The target was a MoaD/ThiS family protein from Chloroflexota.

Target sequence: MEIKVYATLRPIVGAPSVHLNGASEMTVAQMLAALYEKFPDLKPELHKGREDLHPAIHILINGRDMRYIDGQQTRLSPGDEVRIFPPVGGGRR

Starting minibinder: QTLLERNAREIFEDFAELVEKARSDRKKAQEVIDTFVRYFRQNMASLRGLGREYTRRLIRIALGQ

All structures and binding outcomes here were predicted from models of the complex, not measured.

The first mutant, L18D/T35Y, was predicted to bind worse than the starting design, which remained the incumbent. Leu18, on the binder's first helix, had rested against the target's Gly63 and Arg83, while Thr35, on the second helix, had only grazed the target around His58 and Leu60. The mutant could not be placed reliably, so lost hydrophobic packing and crowding by tyrosine were only possible explanations.

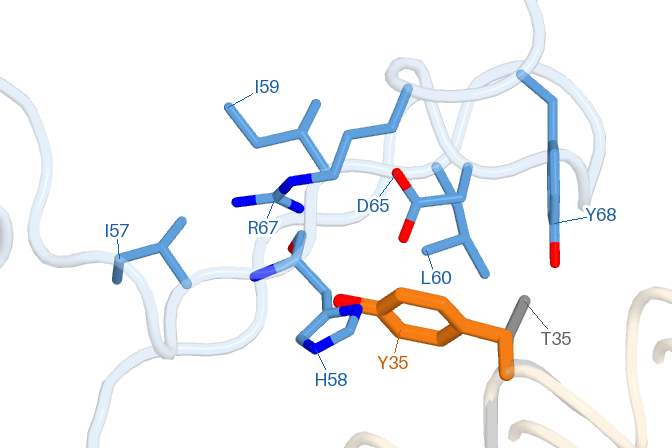
T35Y is laid onto the incumbent's pose near target His58, Leu60, Asp65 and Tyr68, with the old side chain gray, the new one orange and target residues blue. In every panel, a dashed line is a polar contact in that particular model; the text follows the consensus of the predictions, so the two can differ.

With N7V/Y39N, computed binding went down, and the binder's position became uncertain. Binder Asn7 had touched target Ala7. Binder Tyr39 had lain against the target's His58 and Phe85 and hydrogen-bonded to its Pro86 backbone, a combination that asparagine was probably too short to reproduce.

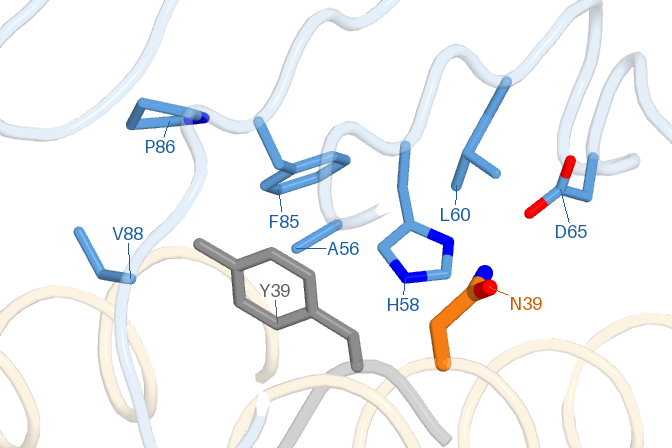
Y39N is shown with target His58, Phe85 and Pro86.

D14N/D34E left predicted affinity about the same. Binder Asp14 had formed a hydrogen bond with target Tyr6 and a salt bridge with target Arg83; neutral Asn14 hydrogen-bonded to both. The binder's Glu17 picked up a salt bridge to that arginine, and its new Glu34 hydrogen-bonded to target Tyr68. The charge at position 14 looked replaceable, but neither mutation was kept.

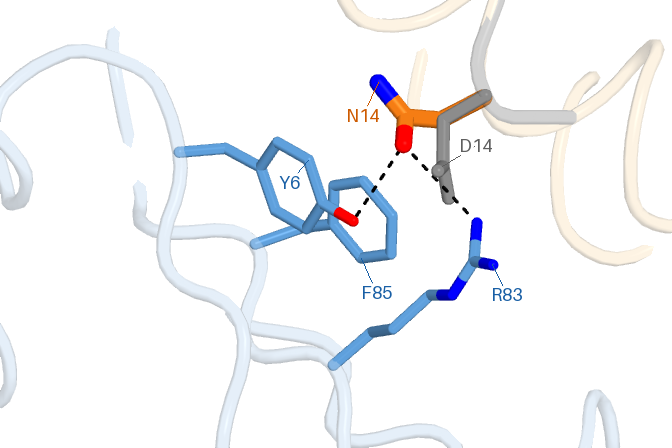
D14N is shown with target Tyr6, Arg83 and Phe85.

L18H/Y39H was inferior by the score and gave no trustworthy complex. Histidine put a polar ring where binder Leu18 had met target Gly63 and Arg83. At binder position 39 it preserved aromatic character, but probably lacked tyrosine's reach to the target's Pro86 backbone.

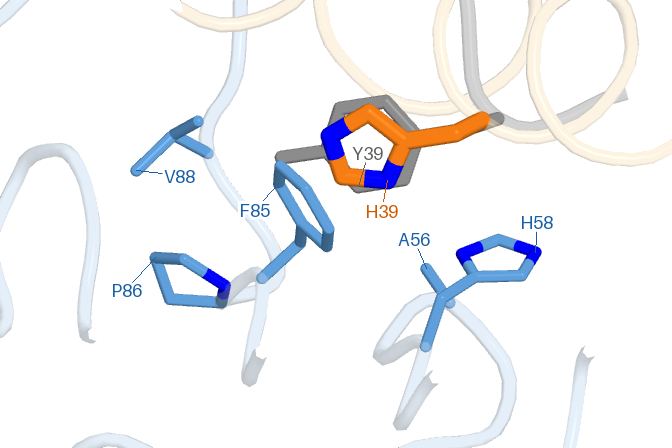
Y39H appears beside target His58, Phe85 and Pro86.

E31V/T35K was predicted to weaken binding. Valine could not keep the salt bridge from binder Glu31 to target Arg64, and lysine brought a long, charged chain to a site near target Leu60. Either might have hurt, but the modelled arrangement was too uncertain to tell.

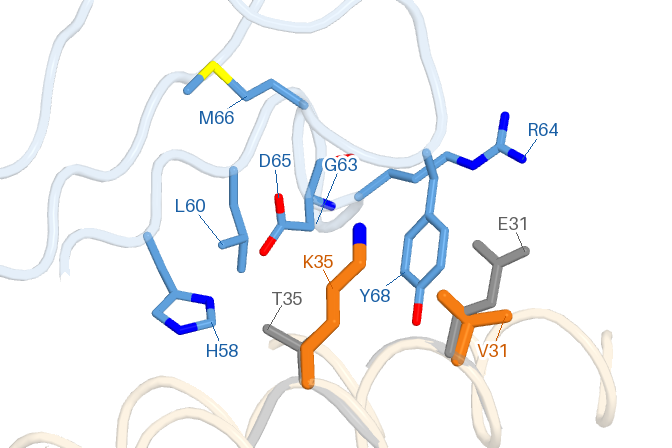
E31V/T35K is laid onto the incumbent's pose near target Leu60, Arg64 and Asp65.

Predicted affinity was also lower for E10M/T35R, which found no convincing placement. Methionine removed the charge that had paired binder Glu10 with target Arg10. A third large replacement for binder Thr35 had now fared poorly, suggesting limited room there, although each had come with another mutation.

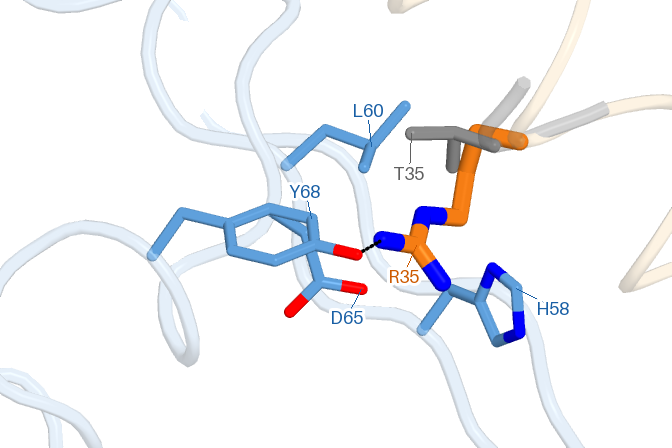
T35R is drawn with target His58, Leu60, Asp65 and Tyr68.

R38N/N43I was predicted to bind worse, and its contacts could not be read reliably. Binder Arg38 had leaned on target His58, while binder Asn43 had hydrogen-bonded to the backbone of target Ala56 and Val88. An isoleucine side chain cannot make such bonds, which offered one plausible reason.

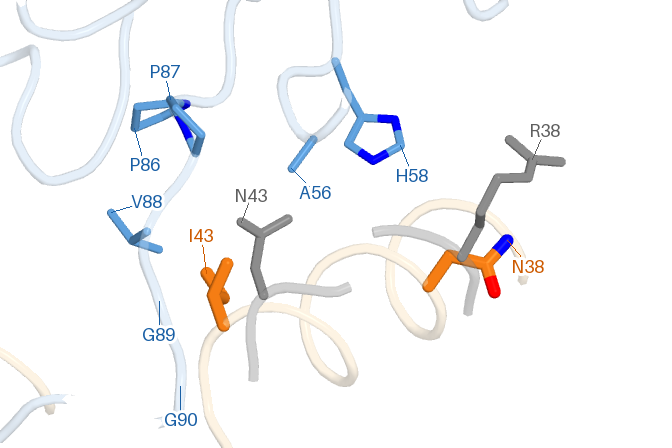
R38N/N43I is shown with target Ala56, His58 and Val88.

With L18S/E31D, computed binding fell, leaving no well-defined complex. Serine offered little of the nonpolar surface that binder Leu18 had laid against target Gly63 and Arg83. Aspartate kept the negative charge that had faced target Arg64, though on a shorter arm.

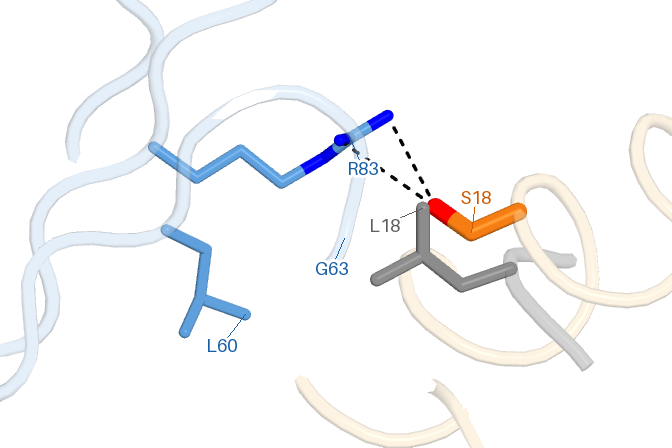
L18S appears with target Leu60, Gly63 and Arg83.

D14L/K28F made essentially no difference to predicted binding and was not retained. Binder Leu14 gave up aspartate's polar bonds and settled against target Tyr6, Arg83 and Phe85. Binder Phe28 met target Gly63 and Arg64, whereas lysine had only brushed target Asn62, and binder Leu18 lost its contact with Arg83 of the target. Gains and losses may have cancelled.

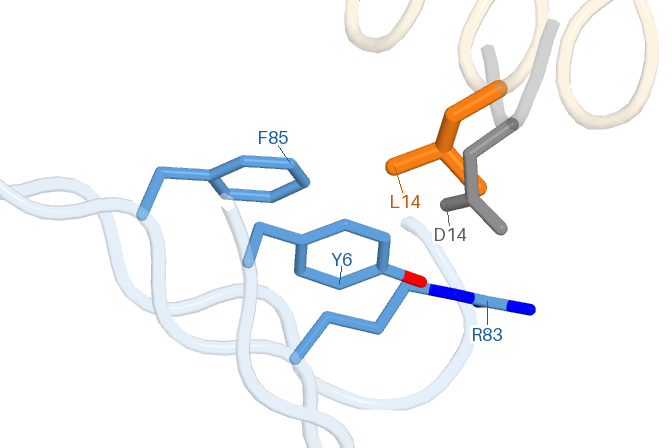
D14L is drawn with target Tyr6, Arg83 and Phe85.

R38K/Q42E was about level with the incumbent by the score. Both binder positions kept their roles at target His58: lysine rested against it as arginine had, and glutamate hydrogen-bonded to it as glutamine had.

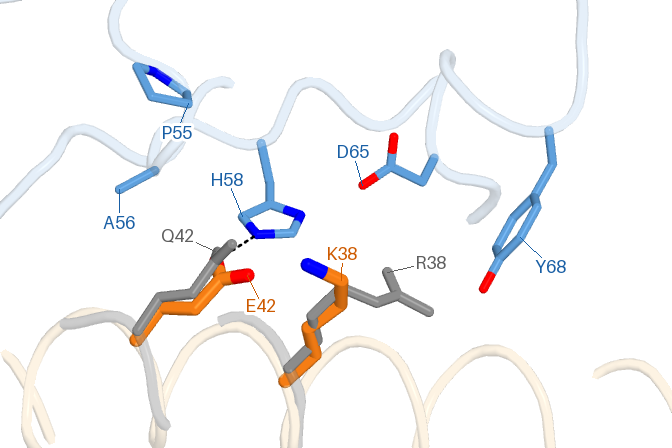
R38K/Q42E is shown near target Ala56, His58 and Tyr68.

D14H/Y39W had lower predicted affinity, and how it sat on the target was unclear. Histidine removed the negative charge that had paired binder Asp14 with target Arg83. Tryptophan was bulkier than binder Tyr39 and lacked its hydroxyl, so it may have fitted poorly against target His58 and Phe85 or missed the hydrogen bond to the target's Pro86 backbone. Since position 14 had tolerated asparagine and leucine, Y39W seemed the more probable cause.

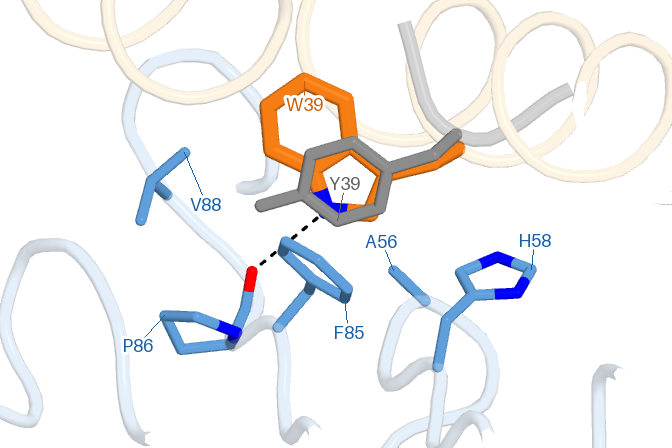
Y39W is drawn with target His58, Phe85 and Pro86.

For E31D/R38D, computed binding held about steady, and the starting design stayed the incumbent. Binder Asp31 still formed the salt bridge to target Arg64, while binder Asp38 hardly reached target His58. Packing from position 38 therefore seemed dispensable, and L18S became the likelier cause of the earlier L18S/E31D result.

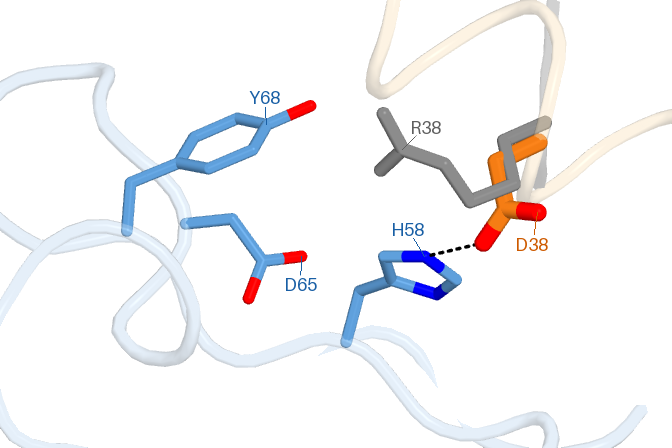
R38D appears with target His58, Asp65 and Tyr68.

N7Q/D14I was predicted to bind better and became the incumbent. Binder Ile14 exchanged aspartate's hydrogen bond and salt bridge for nonpolar contact with target Tyr6 and Phe85. The binder's Gln7 only skimmed target Ala7 and Val88, and its Thr35 gained contact with target Asp65. A hydrophobic side chain plausibly suited the two aromatic rings, but the leucine mutant had brought no gain, so shape or the accompanying N7Q may have mattered.

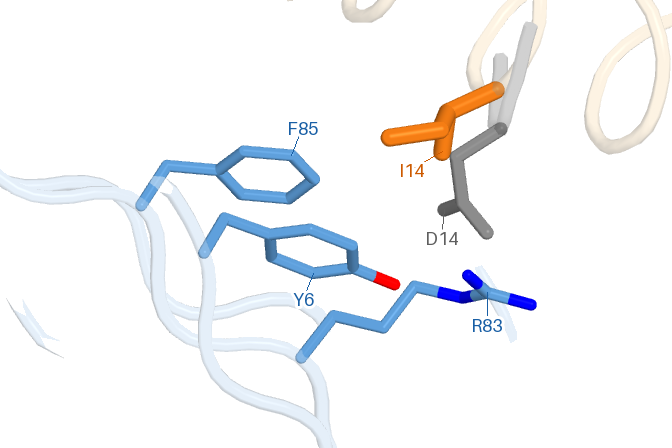
D14I is shown with target Tyr6, Arg83 and Phe85.

On that background, V32H/R38Q lowered predicted affinity. Binder Val32 had been just within reach of target Gly63, and binder Arg38 had touched target His58 while lying near the like-charged target Arg67. No dependable complex emerged, but since position 38 had tolerated lysine and aspartate, the bulkier, more polar His32 was the stronger suspect.

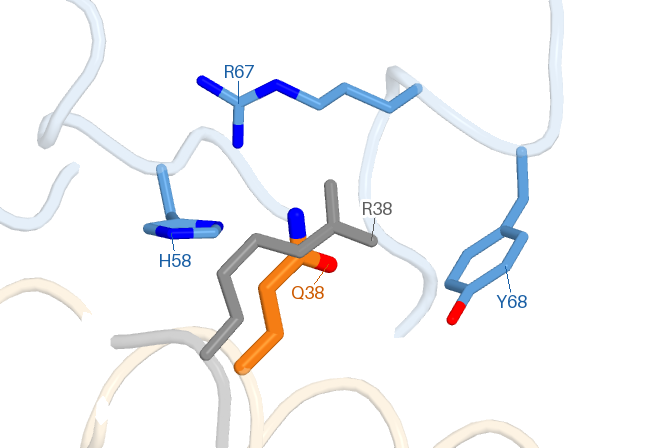
R38Q appears with target His58, Arg67 and Tyr68.

I14G/M44F was predicted to bind far better and took over as the incumbent. Glycine surrendered isoleucine's packing, but the binder backbone there now hydrogen-bonded to target Arg83. In a binder loop, Phe44 lay against target Val88, as methionine had. The binder's Gln7 and Glu10 gained contacts at target Ala7, while its Glu31, Thr35 and Arg38 lost some packing. Removing a side chain may have let the first helix sit closer, and a rigid ring may have suited the valine better; the two effects were not separated.

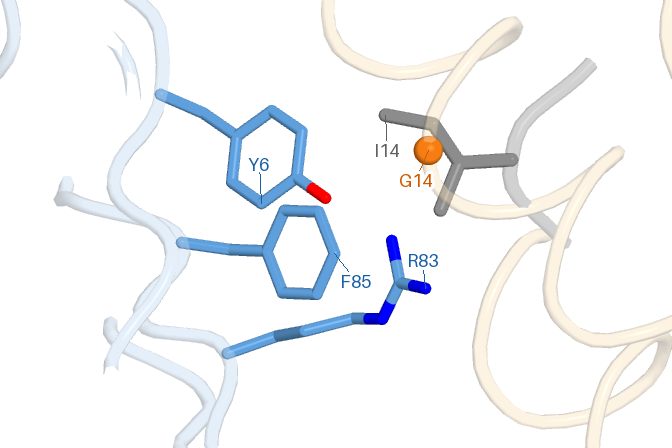
I14G is drawn with target Tyr6, Arg83 and Phe85.

Y39N/F44M sent computed binding sharply down and was discarded. Binder Asn39 still touched target His58 and hydrogen-bonded to it, but lost tyrosine's contacts with target Phe85 and Pro86. Binder Ile11 also parted from target Tyr6, while the restored Met44 still met target Val88. The loss of tyrosine fitted the other results at position 39, although removing Phe44 could have contributed.

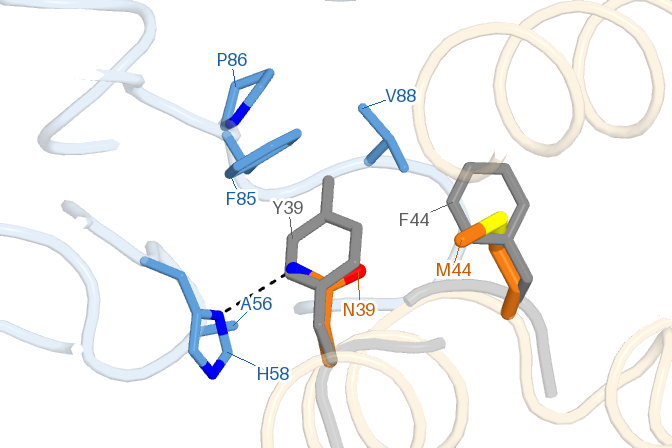
Y39N/F44M is shown with target His58, Phe85, Pro86 and Val88.

The best design overall carried N7Q/D14G/M44F and was predicted to bind far better than the start, with a confidently modelled interface.

Final sequence: QTLLERQAREIFEGFAELVEKARSDRKKAQEVIDTFVRYFRQNFASLRGLGREYTRRLIRIALGQ

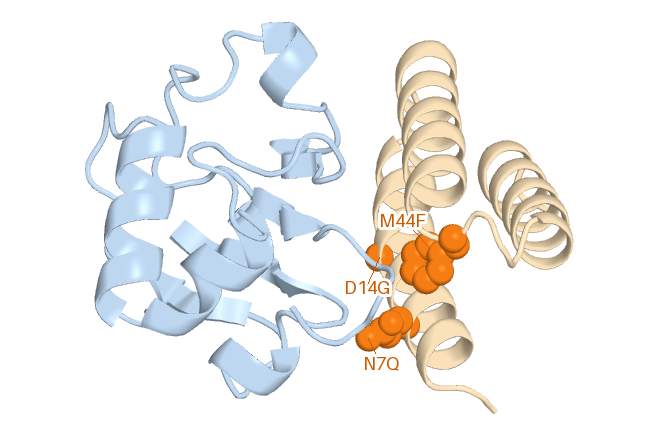
The whole final complex shows the target in pale blue and the binder in pale orange, with orange spheres marking N7Q/D14G/M44F.

The predictions favored a nonpolar face on the binder's first helix, with Ile11, Phe15 and Leu18 covering the target's Tyr6, Phe85, Leu60 and Gly63. On the second helix, they favored Tyr39, which combined ring packing with a hydrogen bond to the target's Pro86 backbone, and Asn43, whose amide bonded to the backbone of target Ala56 and Val88. Around these, the binder's acidic Glu10, Glu17 and Glu31 paired with the target's Arg10, Lys4/Arg83 and Arg64, respectively.

The best combination had glycine at binder position 14, which needed no charge, and phenylalanine at 44 against target Val88. Binder positions 38 and 42 accepted some other polar residues. On the evidence of paired mutations, the changes to avoid were replacing Tyr39, making Leu18 polar, putting large side chains at 32 or 35, and placing nonpolar residues at 10, 31 or 43.